# A nanobody against the EF1B exchange domain

A methionine in a loop near the target's C terminus lies beside the nanobody's CDR2, in a site that mixes greasy side chains with serines and glutamates. The target is the guanine nucleotide exchange domain of a Dictyostelium translation elongation factor EF1B beta/delta protein.

Target sequence: MTGKISIVFRVSPLDEETDIKEVESKVRSITKEGLLWGDSKIEPVFGDIKLLKILAVIDSSVSVEDIEQEISDFDDLVQSVTCENMSLI

Starting nanobody: QVQLVESGGGLVQAGGSLRLSCAASGSLSGANFMGWYRQAPGKQRELVAAINGRGMIGYADSVKGRFTLSRDNAKNTVYLQMNSLKPEDTAVYYCNVYKGREYWGQGTQVTVSS

In silico complex, binder last:
Amino acid sequence: MTGKISIVFRVSPLDEETDIKEVESKVRSITKEGLLWGDSKIEPVFGDIKLLKILAVIDSSVSVEDIEQEISDFDDLVQSVTCENMSLI
Amino acid sequence: QVQLVESGGGLVQAGGSLRLSCAASGSLSGANFMGWYRQAPGKQRELVAAINGRGMIGYADSVKGRFTLSRDNAKNTVYLQMNSLKPEDTAVYYCNVYKGREYWGQGTQVTVSS
């Protein structure tokens, strides 16, 4: 079966004191069959607040909603998560 | 069990249009993936258009700007509007849905003559 899906997750840290590198490490610890993490960027947003944007490559069997929920469940590190790009590769 | 039935395939001249339909026997609410694959003779099946559970739609580069995926929730139907068709679009087109498990239609032939 040819065809993979790329999704970008935008992850907002809990607050300005939250280490964005720790956030990235926790997101990357999520493992699922059919999920591969790719490159990421850390983007300044406002003041000292930074966002994590991280690429996931997934099979059609992988629920984006489930990944968002797992990321959101890091409630000591993550304020919010959204998906912003979907590309077929 | 969900059953998927594709329709709308046929023979069309290059530059023409076709609209494929994929009708589901059960609700598509809550599906995490709905997509169209195509398979040309001697090639691997490829994903050309898809919509995920968040309503995000993606297209393969080879069809961007020419194909449009849409969904009619009231009819439990997903459509693929195919415009500006080329001979290289000739393939069997399959509807695929993932809702708890994977479902496939039997496919509909699209043939684009030059």

All structures and outcomes here are computer predictions, not measurements. Numbering runs sequentially along each chain, without an antibody scheme. Every substitution is in the binder, and each step is compared with the current lead, initially the starting nanobody.

## Step 1: N32->S + Y59->L

What happens with smaller side chains in CDR1 and CDR2?

Result: The modelled interaction gets stronger, and both substitutions are carried forward. S32 still rests against target S63 but lacks the asparagine's hydrogen bond to the target S60 backbone. L59, like the tyrosine, only grazes target L88. These contacts do not explain the gain.

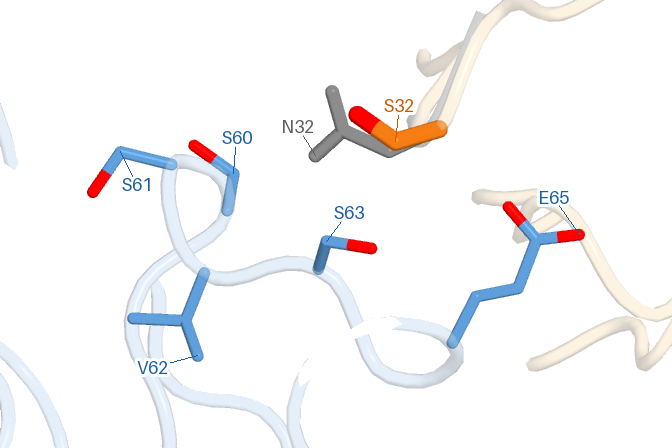
N32->S near target S60 and S63, with the old side chain gray, the new one orange and target residues blue. The close-ups each come from a single predicted structure, whose polar contacts are dashed; the text goes by what most predictions agree on, which may be fewer bonds.

## Step 2: S32->N + Y98->S

What if asparagine returns while CDR3 trades a ring for serine?

Result: The variant is predicted to bind far worse and is dropped. It has no reliable placement on the target. In the current lead, Y98 covers target S60 and S61, a surface serine is probably too short to span.

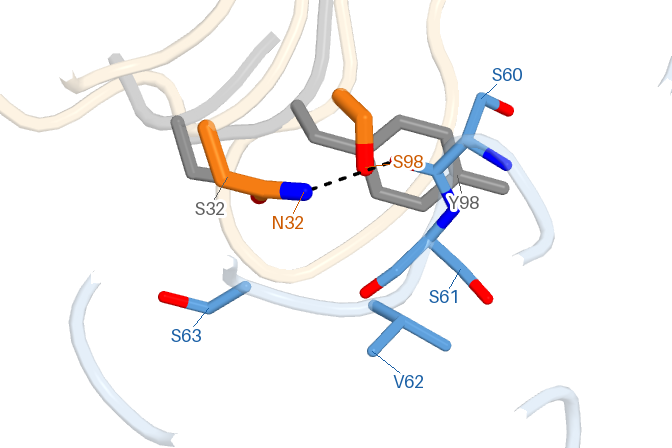
S32->N + Y98->S beside target S60, S61 and S63.

## Step 3: N52->G + Y98->W

How does a larger ring fare alongside a glycine in CDR2?

Result: The pair is computed to be highly unfavorable, and no clear pose emerges. Glycine removes the side chain lying against target M86, while tryptophan may fit poorly at target S60 and S61.

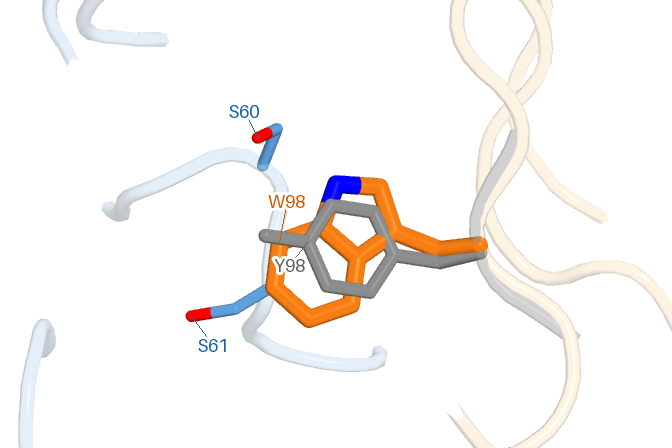
Y98->W overlaid on the earlier pose, near target S60 and S61.

## Step 4: I57->G + Y98->I

What comes of removing one isoleucine and adding another?

Result: The modelled interaction gets much weaker, with an uncertain pose. Binder I57 only brushes target M86, though glycine could loosen CDR2. Branched I98 offers neither a flat ring nor a hydroxyl to the target's serines.

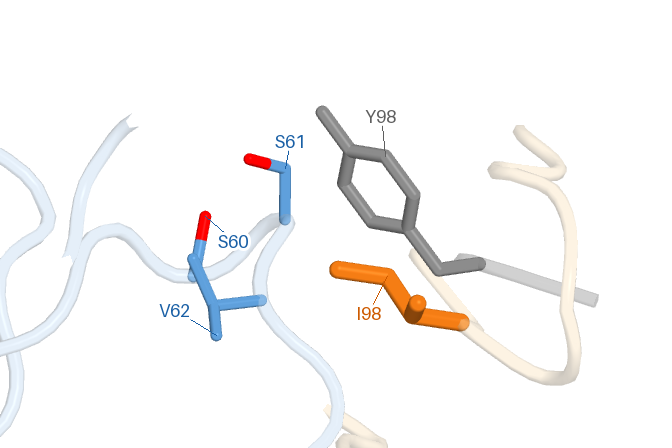
I98, from Y98->I, near target S60 and S61.

## Step 5: S32->Y + Y98->S

What if tyrosine moves from CDR3 to CDR1?

Result: This design is predicted to bind much worse, and its placement is unresolved. Y32 may crowd target S63, but the Y98->S substitution shared with step 2 could be enough to account for the loss.

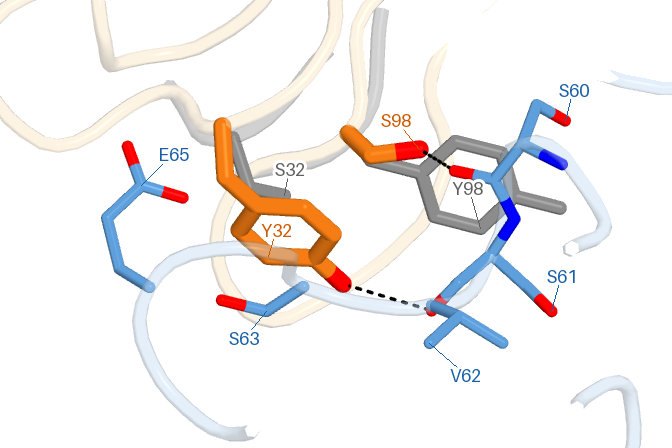
S32->Y + Y98->S near target S60, S61 and S63.

## Step 6: R54->Y + Y98->L

How does the interface respond to tyrosine in CDR2 and leucine in CDR3?

Result: The change is computed to be very unfavorable, leaving no dependable pose. In the current lead, R54 touches target C83 and forms salt bridges with target helix residues E65 and E68. Neutral tyrosine cannot pair with those charges, and the ring at 98 goes too.

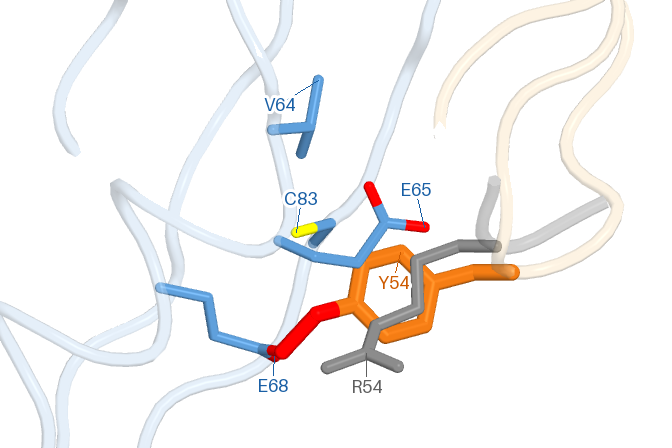
R54->Y near target E65, E68 and C83.

## Step 7: G58->D + Y98->S

What does an acid in CDR2 do alongside serine at 98?

Result: Again the modelled interaction is far weaker and the pose unclear. Aspartate would bring charge near hydrophobic target M86 and L88, which G58 scarcely reaches. Its effect cannot be separated from that of S98.

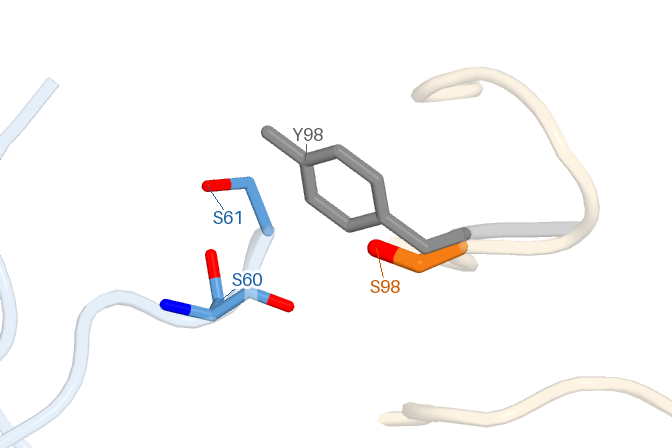
Y98->S overlaid on the earlier pose, beside target S60 and S61.

## Step 8: R54->S + L59->Y

What follows when the arginine becomes serine and tyrosine returns at 59?

Result: The nanobody is predicted to bind far worse. S54 hydrogen-bonds to target E68 and binder M56 gains contact with target N85, but the salt bridges disappear. Position 59 stays marginal to target L88, so lost charge pairing is a plausible cause.

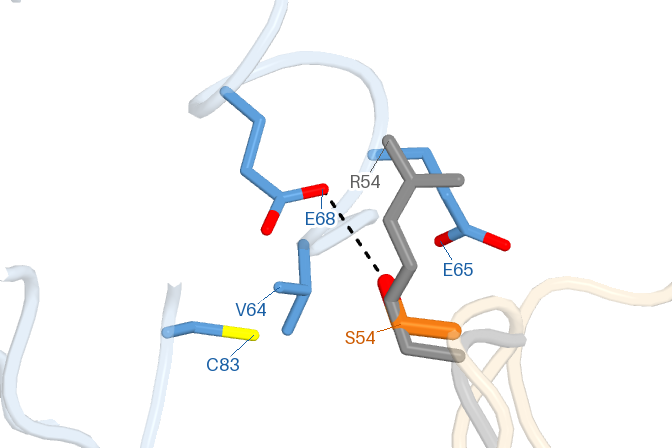
R54->S beside target E65 and E68.

## Step 9: S32->G + F33->L

What is the effect of trimming two neighbors in CDR1?

Result: The modelled interaction weakens sharply. G32 loses its hold on target S63, while L33 still meets target I5 and S60. The binder's G53 backbone gains a hydrogen bond to target E65, but its R45 backbone loses one to target T2, and R54 leaves target C83. This suggests a shift across the interface.

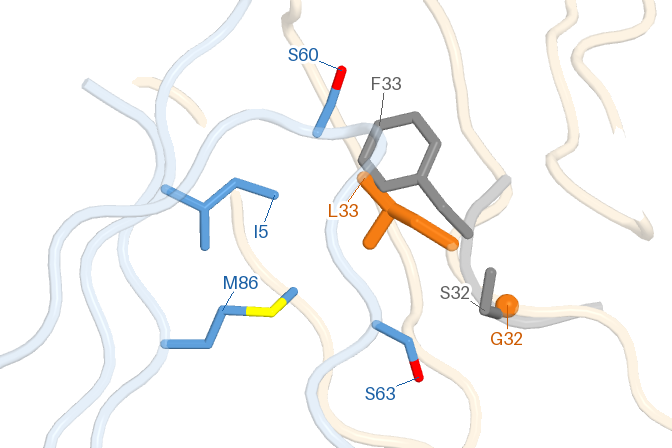
S32->G + F33->L near target I5, S60 and S63.

## Step 10: L59->P + Y98->F

What about proline in CDR2, with the hydroxyl removed at 98?

Result: The combination is computed to be strongly unfavorable, and no trustworthy pose remains. Phenylalanine keeps the ring, so the hydroxyl may matter near target S60 and S61. Equally, proline could distort the binder's backbone near target L88.

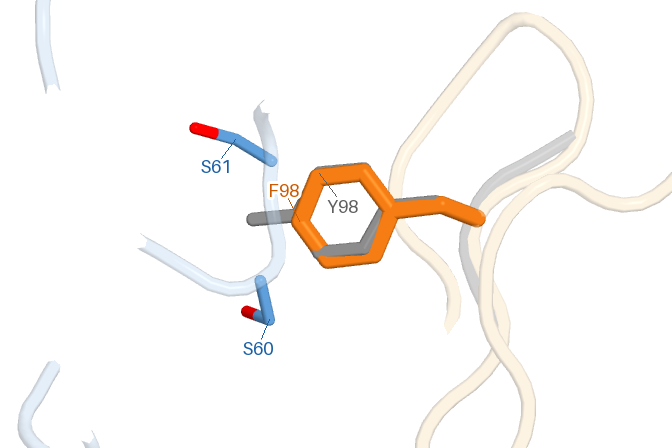
Y98->F overlaid on the earlier pose, near target S60 and S61.

## Step 11: R54->P + N96->L

How do two nonpolar replacements for polar residues fare?

Result: Predicted binding is much worse, with no settled placement. Proline removes the charge facing target E65 and E68. In CDR3, N96 barely reaches target S60, and leucine cannot hydrogen-bond to it through its side chain.

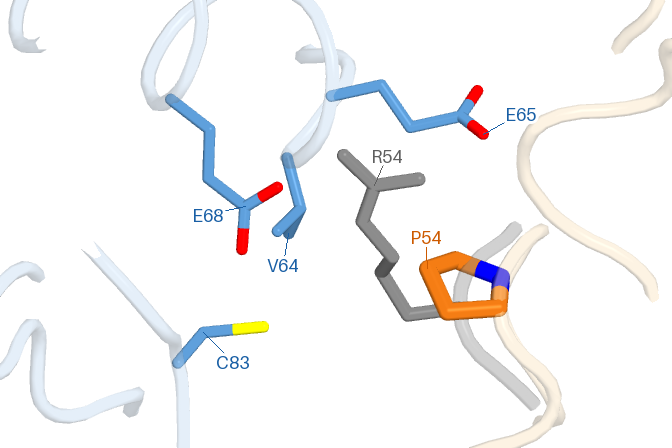
R54->P overlaid on the earlier pose, near target E65 and E68.

## Step 12: R54->S + G58->A

What if serine at 54 comes with alanine at 58?

Result: The modelled interaction gets weaker, though less drastically than in step 8, and the current lead stands. A backbone hydrogen bond from S54 to target E65 replaces the salt bridges. A58 nestles against target M86, S87 and L88, while binder M56 trades target I7 and E84 for N85. The new packing may partly offset the missing charge.

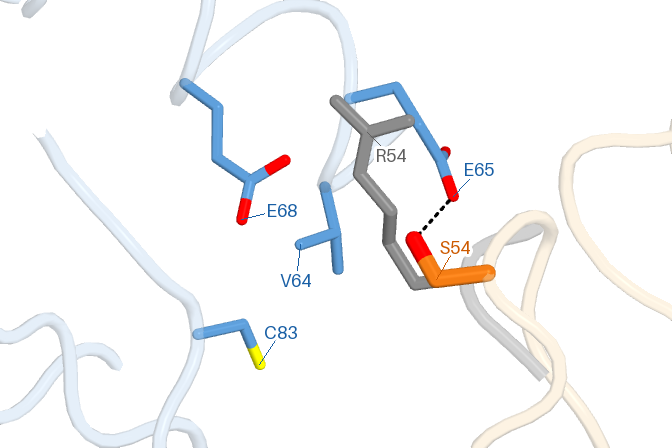
R54->S near target E65, E68 and C83.

## Step 13: S32->T + N96->K

What do threonine in CDR1 and lysine in CDR3 bring?

Result: This variant is predicted to bind better and becomes the current lead, keeping L59. T32 maintains the contact with target S63, now with an extra methyl group. The longer K96 hydrogen-bonds to target S60, which asparagine hardly reached. Either substitution, or both, could supply the gain.

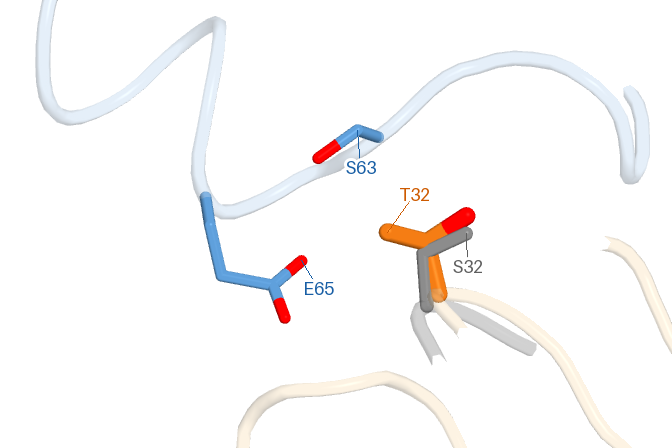
S32->T beside target S63 and E65.

## Step 14: F33->L + L59->Y

What happens when an aromatic ring leaves 33 and returns at 59?

Result: The pair is computed to be highly unfavorable and is set aside. L33 still touches target I5 and S60, and Y59 only skims target L88, so the contacts offer no explanation. With step 9, this hints that leucine fills the space less well than phenylalanine.

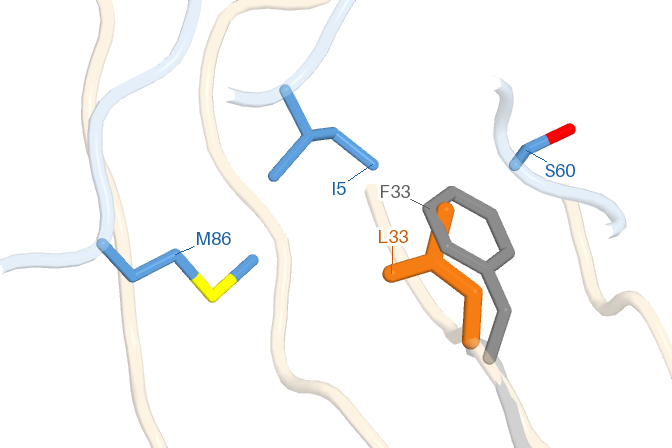
F33->L near target I5 and S60.

## Step 15: G53->Q + G58->Y

What if two CDR2 glycines gain large side chains?

Result: The modelled interaction becomes much weaker, without a credible pose. G53 lies just within reach of target E65, and G58 of target M86 and L88. Added bulk may clash there or reshape the loop.

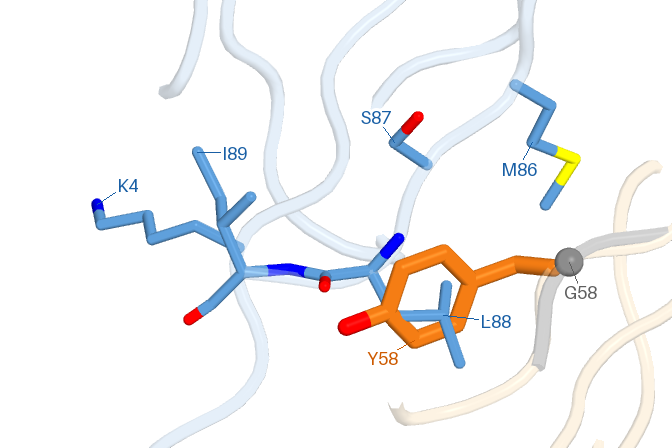
G58->Y overlaid on the earlier pose, near target M86 and L88.

## Step 16: T32->N + K96->N

What comes of restoring both starting asparagines?

Result: The design is predicted to bind far worse and is not kept. N32 touches target S63 and hydrogen-bonds to the target S61 backbone, and binder Y98 gains contact with target S60. However, the hydrogen bonds from K96 to target S60 and from the binder's R45 backbone to target T2 vanish, which may outweigh those additions.

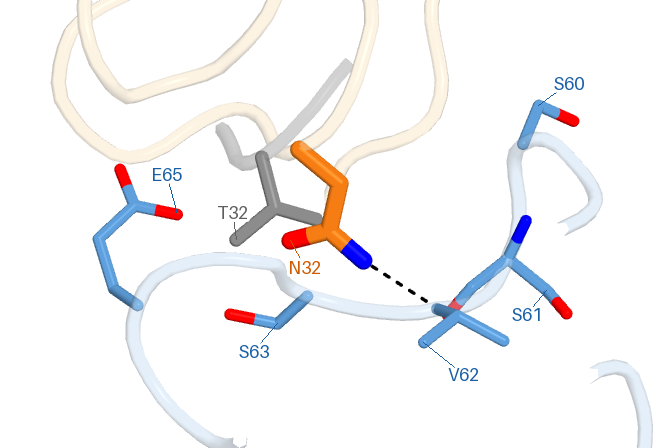
T32->N near target S61 and S63.

## The final design: N32->T + Y59->L + N96->K

The best design is the one from step 13. It is predicted to bind far better than the start, with moderate confidence in the modelled interface.

Final sequence: QVQLVESGGGLVQAGGSLRLSCAASGSLSGATFMGWYRQAPGKQRELVAAINGRGMIGLADSVKGRFTLSRDNAKNTVYLQMNSLKPEDTAVYYCKVYKGREYWGQGTQVTVSS

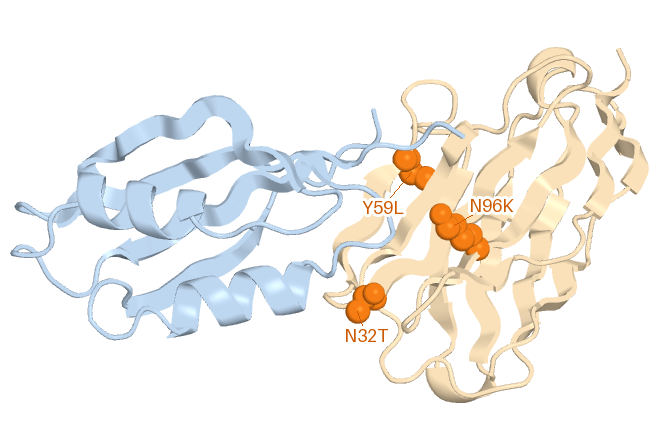
The final complex, with the target pale blue, the binder pale orange and side chains that differ from the start as orange spheres.

## What does this target want from a binder?

Because substitutions come in pairs, single-position preferences are inferences. At the target's serine loop, the predictions favor a small polar residue such as T32 against S63, a long hydrogen-bond donor such as K96 reaching S60, and Y98 against S61. They also favor positively charged R54 by target E65 and E68, and aromatic F33 against target I5 and S60.

Other binder contacts complete the modelled interface: M56 lies across target I7, C83, E84 and M86, N52 meets M86, L47 and A50 cover L88, and the R45 backbone bonds to T2. Leucine at 59 accompanies the best design despite little contact.

The predictions argue against replacing Y98, removing the charge at 54, shrinking F33, or putting proline or bulky glycine replacements into CDR2.